The target is a DUF306 domain-containing protein from Myxococcia, and the sequence used here may be just one domain of it. Its binding site runs across several strands and neighbouring loops, facing helices 1 and 4 of a 91-residue minibinder. All structures and binding effects described here are predicted by computer, not measured at the bench.

Target sequence: MNQVTLEDTYWALLELNGKAITVSVNDKAPFLELSSKKASAFGFGGCNRFFGTYEATARSLSFGAMGATRMACPEGMGQEQELFTVLATTTRYEIHGSKLLLFADDEPLARFEARTKPE

Starting binder: DKLTLLNMLEIVFEQIEDIYRDNGISSNDKQFKKLKKAREKFLDKNEDDIDLEKVEKFFDKVAKKIGYKEVKEEFLQLFLAFFEMMDKLNQ

Modelled complex:
């Protein structure tokens, strides 16, 4: 079985608002995961860790209350804030092969790719 | 809700593991192993009647015992983020 599901998949961030993200060569890449067992979303925005609740159906997705660390980094803070805004405005999703697309209604917000979880 | 609290607490513990790994600290590190044991003991004792006050006291104890400066700084931020999120859920 090679079908990828919304939940319990490690989603590496590829694009925000139609633009490819940047990750410095030695930096941890931004990611998102939704845990079905814990009914919780979590991930990394490039500088800060985030976590909170989510609700999902076959087509809809919304993130509830979210917390994030507030570390300061020399680069990537604008891109990270853009990701947090995308999560806050997401209303639905689509999965195409190994790709996850997030939308605010008809407006595409972000694209992710399924990857193997780091150990 | 108790289930929500326990689920978020587990997420936070997984994030602490990531913080250690991101700082190059081995999963075999003695301090990290003691943290895992302290987590297990806390949950065994408190799972049935867990509340935010008990979690806060536990996190205070953990913060005092973290000997790696970079880990401690990020843990304190994670601690604050957890309580901010839980406060939003109760509104």

Every swap is in the binder. Each variant is built from and compared with the parent sequence, the best design so far, which is initially the starting binder.

What does Asp22Phe/Glu74Lys do, given that both acids form salt bridges with target Arg49, and Asp22 also with target Lys28? The variant is predicted to bind far worse. No reliable bound structure emerges. Removing both acids and putting a positive charge near Arg49 probably turns attraction into repulsion.

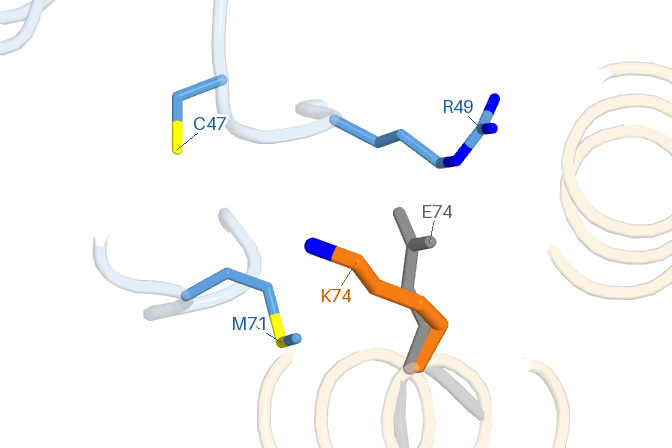
Glu74Lys laid onto the parent's pose, with the old side chain gray, the new one orange, and target Cys47, Arg49 and Met71 blue. Here and below, any dashes link polar atoms that lie close in one sampled model; the description keeps to bonds found in a majority of the models.

Binder Asp18 only grazes target Lys28 and Arg49, while Met85 in helix 4 rests on target Phe51, Ala65, Met66 and Gly67. How does Asp18Ile/Met85Thr fare? It is expected to hurt. Ile18 stays peripheral, and Thr85 keeps Ala65 and hydrogen-bonds to the Gly67 backbone but loses Phe51 and Met66. The new bond may not repay the lost nonpolar packing.

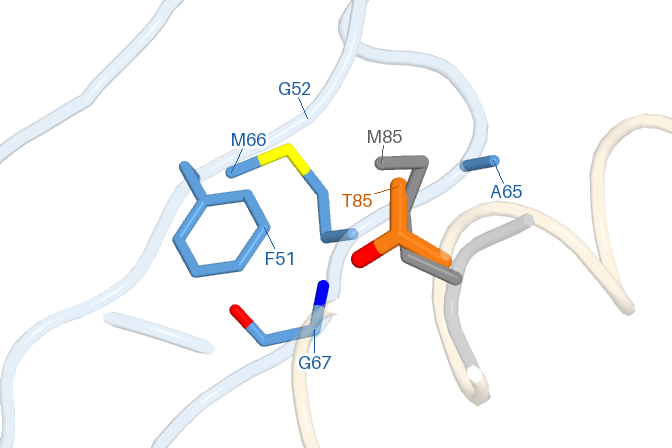
Met85Thr beside target Phe51, Ala65, Met66 and Gly67.

What follows from Glu10Gln/Glu74Asn, which neutralizes one acid lying against target Lys38 and another paired with target Arg49? Predicted binding is about the same, so the parent sequence stays. Gln10 still meets Lys38, while Asn74 gives up the salt bridge. That bridge seems dispensable, perhaps because binder Asp22 still pairs with Arg49.

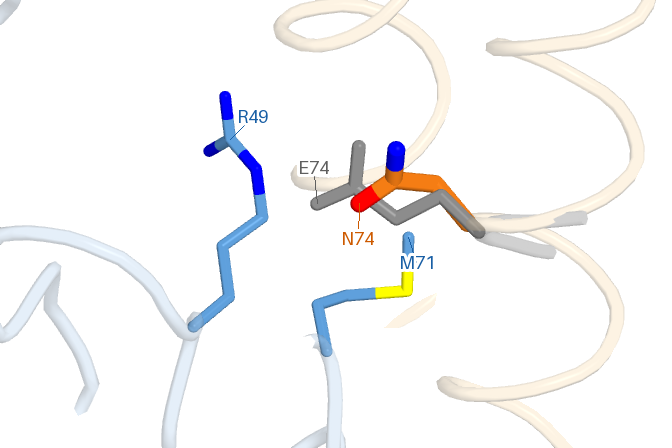
Glu74Asn with target Arg49 and Met71.

Binder Asn7 and Lys88 hydrogen-bond to the target backbone at Lys38 and Met66, respectively. What is the effect of Asn7Met/Lys88Pro? The variant is predicted to bind worse. Met7 still touches Lys38, but both hydrogen bonds vanish, and binder Leu89 leaves target Thr53 and Ala65. Proline may add to the loss by distorting the end of helix 4.

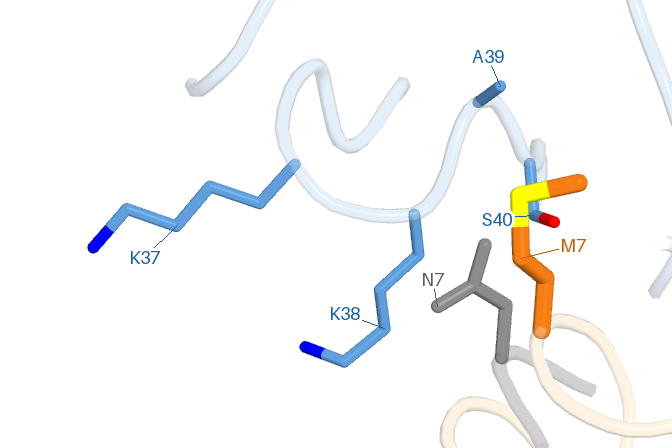
Asn7Met near target Lys37, Lys38, Ala39 and Ser40.

How does helix 4 take Glu73Lys/Ala81Pro, where Glu73 brushes target Met71 and Ala81 sits against target Phe51, Gly67 and Ala68? These swaps are expected to hurt. Lys73 makes no lasting contact, Pro81 loses Phe51, and binder Gln77 loses its hold on target Arg70. Proline lacks the amide hydrogen a helix relies on, so a local kink is plausible.

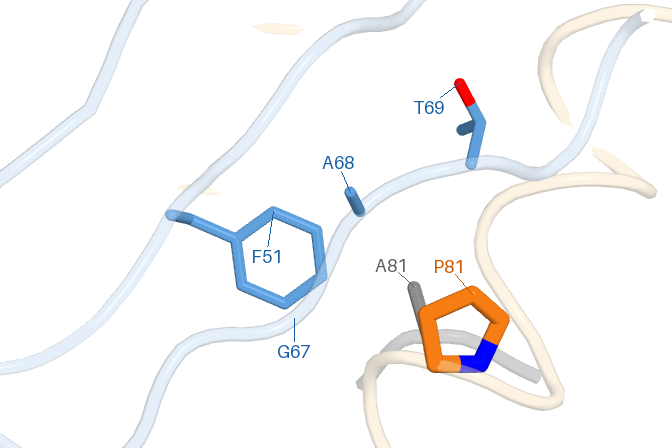
Ala81Pro with target Phe51, Gly67, Ala68 and Thr69.

Met8 in binder helix 1 lies on target Ser40, Gly52 and Thr53, whereas Arg39 in helix 2 has no regular target partner. What comes of Met8Tyr/Arg39Lys? Binding is predicted to be worse. Tyr8 hydrogen-bonds to Ser40 and the backbone of Gly52 and Thr53, but binder Ile11 loses Ser40 and binder Val12 loses target Phe51. The bulky ring may make its contacts at its neighbours' expense.

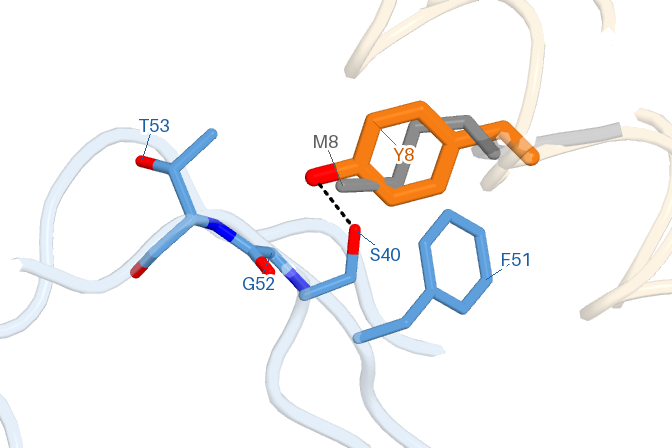
Met8Tyr against target Ser40, Phe51, Gly52 and Thr53.

What happens with Ile19Trp/Ala81Phe, which enlarges one residue touching target Arg49 and another touching target Phe51, Gly67 and Ala68? The pair is expected to hurt greatly. The binder has no dependable placement on the target. Ala81 lies so close to the strands that a ring probably cannot fit, although Trp19 could also contribute.

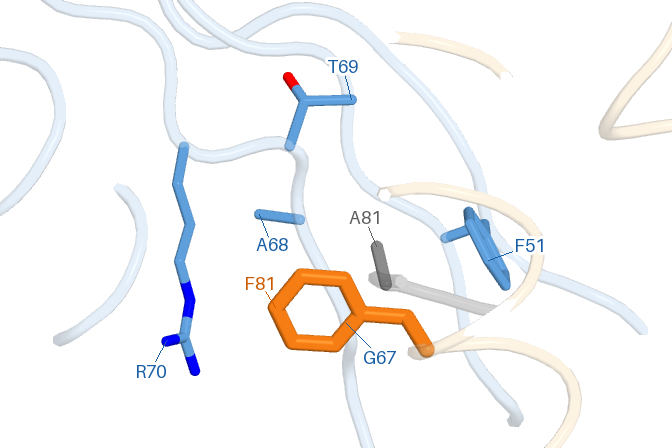
Ala81Phe with target Phe51 and Gly67 through Arg70.

Binder Leu78 covers target Phe51 and Thr69, and Ala81, one helical turn along, shares Phe51. Where does Leu78Thr/Ala81Lys lead? This variant is predicted to bind far worse, and its position on the target is uncertain. Threonine offers less nonpolar surface and lysine brings a long, charged chain, so either could spoil the packing around Phe51.

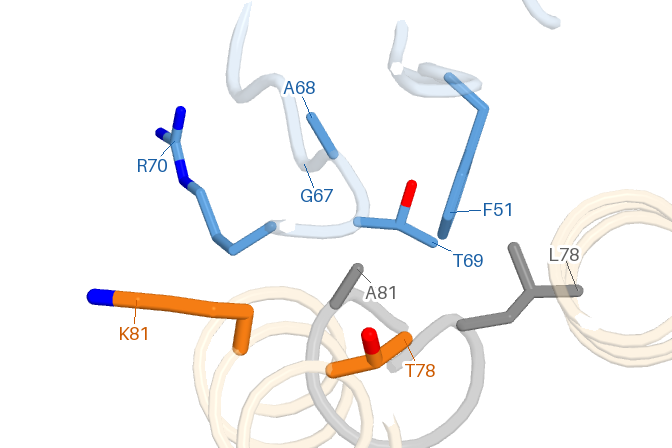
Leu78Thr/Ala81Lys facing target Phe51 and Gly67 through Arg70.

In helix 1, Val12 touches target Phe51 and Arg21 touches target Glu119. How does Val12Ala/Arg21Trp compare? Expected binding is essentially unchanged, and the swaps are not kept. Ala12 no longer reaches the target, while Trp21 still lies against Glu119. Neither original side chain seems essential, unless the two effects cancel.

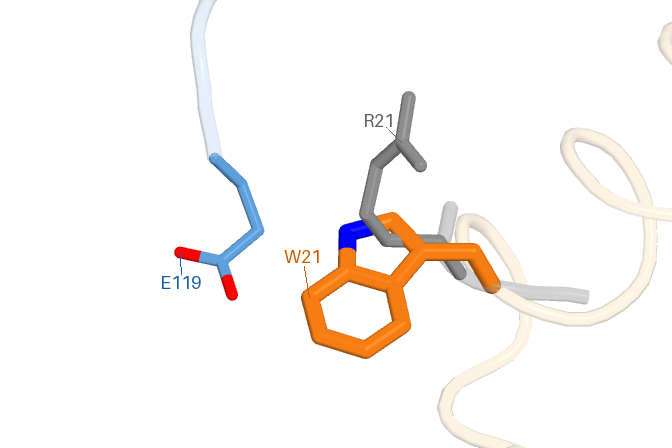
Arg21Trp next to target Glu119.

What about Glu73Tyr/Glu74Met, replacing an acid that skims target Met71 and the acid paired with target Arg49? The variant is predicted to bind about as well as the parent sequence, which stays. Both new residues settle against Met71, but the salt bridge goes, binder Gln77 loses packing with target Arg70 and Met71, and binder Leu78 leaves target Phe51. Gains and losses appear to balance.

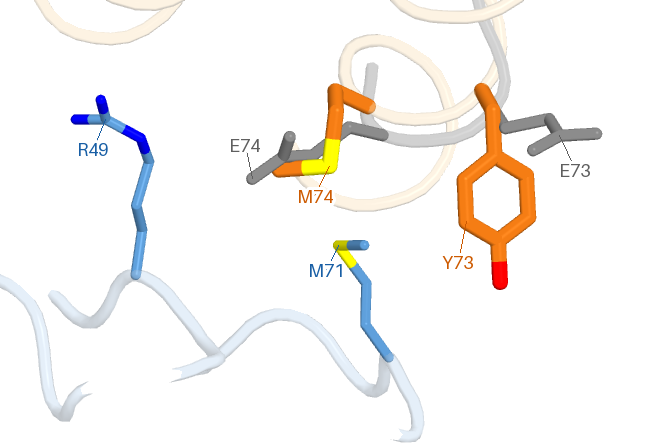
Glu73Tyr/Glu74Met with target Arg49 and Met71.

Binder Leu78 contacts target Phe51 and Thr69, and binder Leu89 contacts target Thr53 and Ala65. What does Leu78Tyr/Leu89Val bring? It is expected to hurt badly. Tyr78 keeps both partners and adds target Arg49, but Val89 hardly reaches Ala65, and binder Ile11 and Val12 lose target Ser40 and Phe51, respectively. The larger ring may wedge helix 1 away while the shorter valine loosens the end of helix 4.

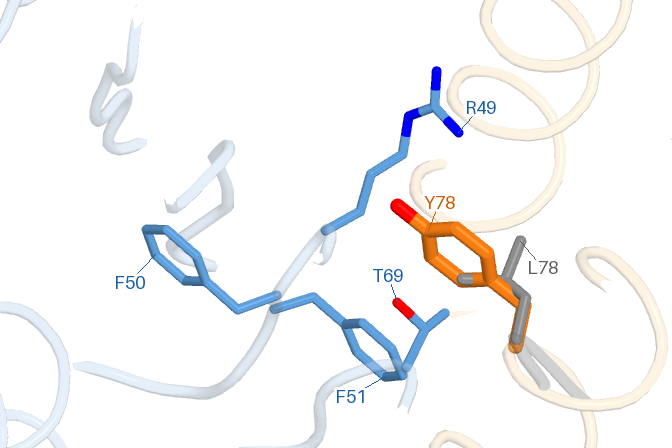
Leu78Tyr among target Arg49, Phe50, Phe51 and Thr69.

How does Glu73Val/Leu78Lys turn out, with Glu73 at the fringe of target Met71 and Leu78 on target Phe51 and Thr69? Far worse binding is predicted, with no trustworthy complex to inspect. Burying a charge beside Phe51 is the likelier cause, since position 73 has accepted tyrosine while every variant replacing Leu78 fares very poorly.

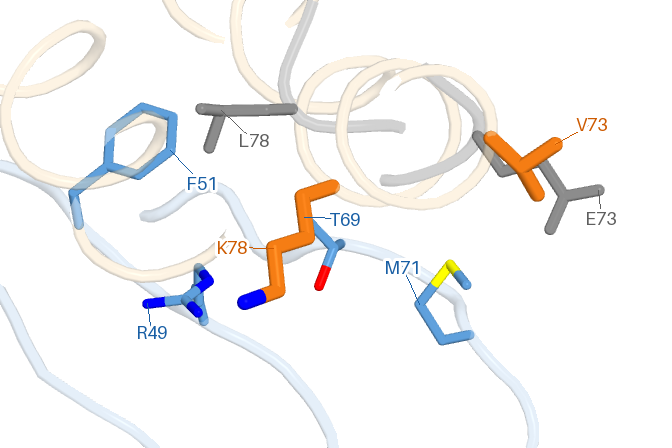
Glu73Val/Leu78Lys laid onto the parent's pose, with target Arg49, Phe51, Thr69 and Met71.

Binder Gln77 lies along target Thr69, Arg70 and Met71 and hydrogen-bonds to the Arg70 backbone, while binder Ala81 faces target Phe51, Gly67 and Ala68. What results from Gln77Met/Ala81Tyr? The variant is predicted to bind far worse. No clear binding arrangement is found. Methionine cannot reproduce that hydrogen bond, and tyrosine probably overfills the space at 81.

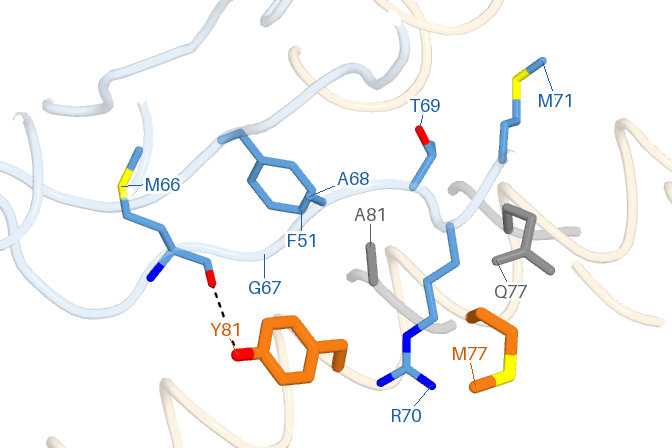
Gln77Met/Ala81Tyr with target Phe51 and Met66 through Met71.

And Asp18Trp/Ala81Tyr, which pairs the same swap over target Phe51 with one at a residue only just reaching target Lys28 and Arg49? It too is expected to hurt severely, again without a reliable complex. Binder Gln77 is intact this time, which strengthens the case for crowding at 81, though Ala81 is never swapped alone.

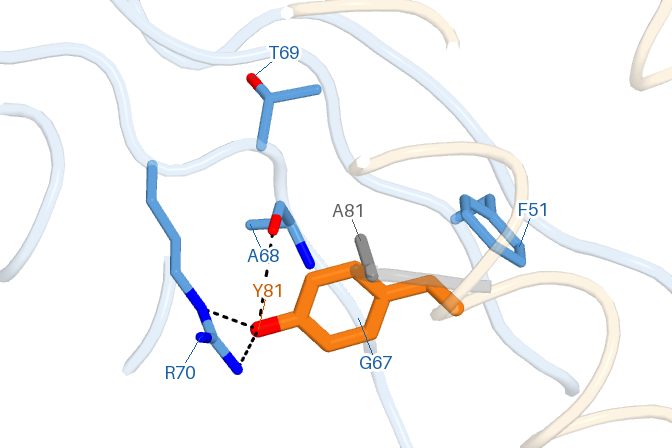
Ala81Tyr beside target Phe51 and Gly67 through Arg70.

What does Gln77Glu/Phe79Lys do, when Gln77 holds the target loop from Thr69 to Met71 and Phe79 has no persistent target contact? The variant is predicted to bind better and becomes the parent sequence. Glu77 keeps the same contacts, including the hydrogen bond to the Arg70 backbone, and Lys79 stays off the target. Elsewhere, binder Glu73 settles on target Met71, binder Met8 loses target Ser40, and binder Asp18 nears the like-charged target Glu119.

These contacts do not clearly explain the gain. A negative charge may suit the surroundings of Arg70, or lysine may suit position 79 better than a hydrophobic ring, but the two swaps cannot be separated.

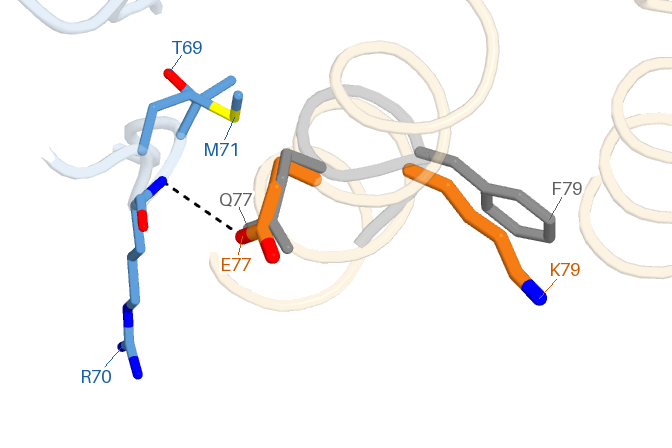
Gln77Glu/Phe79Lys with target Thr69, Arg70 and Met71.

In this parent sequence, Glu84 forms a salt bridge with target Arg70, and Lys88 touches target Ala65 and bonds to the target backbone at Met66. What is the effect of Glu84Asn/Lys88Tyr? Predicted binding hardly moves, and neither swap is carried forward. Asn84 loses contact, and Tyr88 keeps only Ala65. These polar links may be worth little, or their loss may be offset as binder Asp18 moves away from target Glu119.

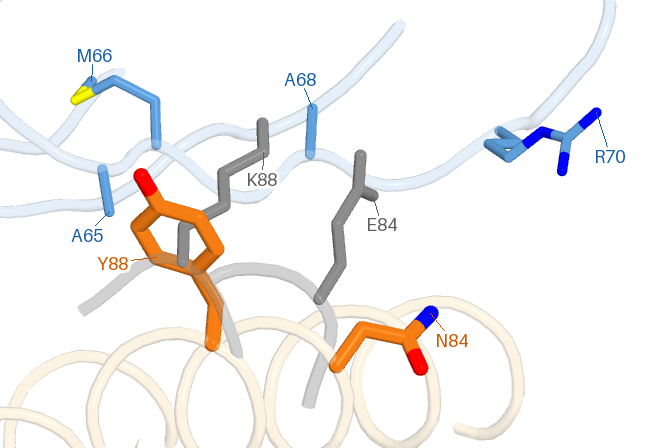
Glu84Asn/Lys88Tyr near target Ala65, Met66, Ala68 and Arg70.

Binder Met8 now rests on target Phe51 and Gly52, and binder Met85 on target Phe51, Ala65, Met66 and Gly67. How does Met8Gln/Met85Leu fare? It is expected to help, and both swaps are kept. Gln8 hydrogen-bonds to target Ser40 and the Gly52 backbone, while Leu85 trades Gly67 for Gly52 and retains the other partners. Binder Asp18 also leaves the vicinity of target Glu119.

Glutamine may supply hydrogen bonds like those of Tyr8 without displacing its neighbours, and leucine preserves nonpolar packing that Thr85 loses. Either swap, or both, could account for the gain.

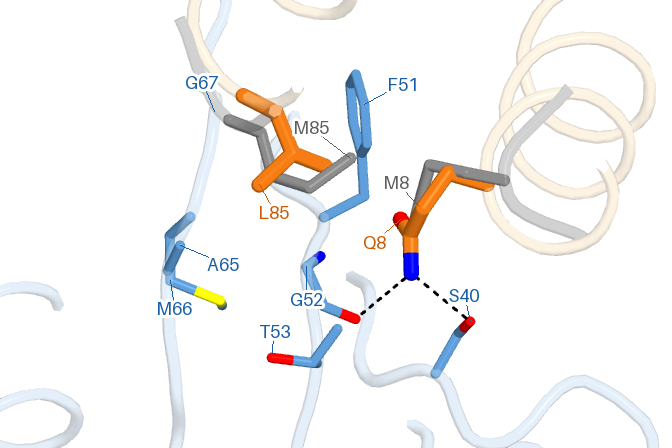
Met8Gln/Met85Leu with target Ser40, Phe51, Gly52, Ala65 and Met66.

The best design overall carries Met8Gln/Gln77Glu/Phe79Lys/Met85Leu. It is predicted to bind far better than the starting binder, and its interface is modelled with confidence.

Final binder: DKLTLLNQLEIVFEQIEDIYRDNGISSNDKQFKKLKKAREKFLDKNEDDIDLEKVEKFFDKVAKKIGYKEVKEEFLELKLAFFELMDKLNQ

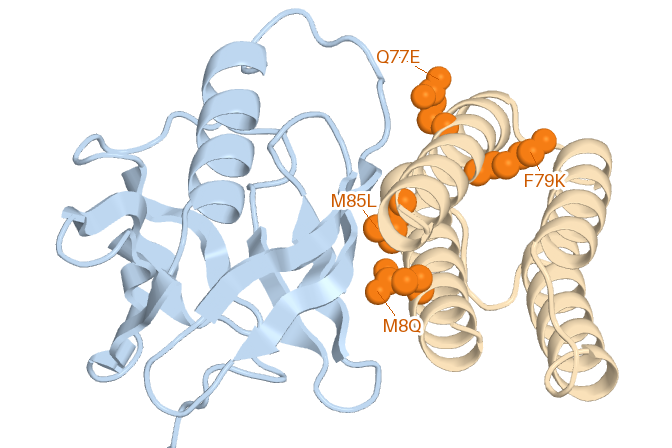
The whole final complex, with the target pale blue, the binder pale orange and the side chains that differ from the start as orange spheres.

The predictions favor a closely fitted nonpolar patch around target Phe51, formed by binder Ile11, Val12, Leu78, Ala81, Phe82 and Leu85. Because the swaps come in pairs, preferences at single positions are inferences. The clearest are leucine at 78 and a very small side chain at 81, followed by leucine or methionine at 85.

Around that patch, the favored design offers glutamine at 8 to target Ser40 and Gly52, glutamate at 77 to the target's Arg70 backbone, and asparagine at 7 to its Lys38 backbone. Acids face target Lys28, Lys38 and Arg49, although the one at binder position 74 appears replaceable by a neutral residue.

The predictions argue against rings or charge at 81, polar or bulkier residues at 78, tyrosine at 8, threonine at 85, proline in helix 4, and trading the acids near target Arg49 for aromatic and basic residues. Additional contacts are not expected to help when they displace the packing already in place.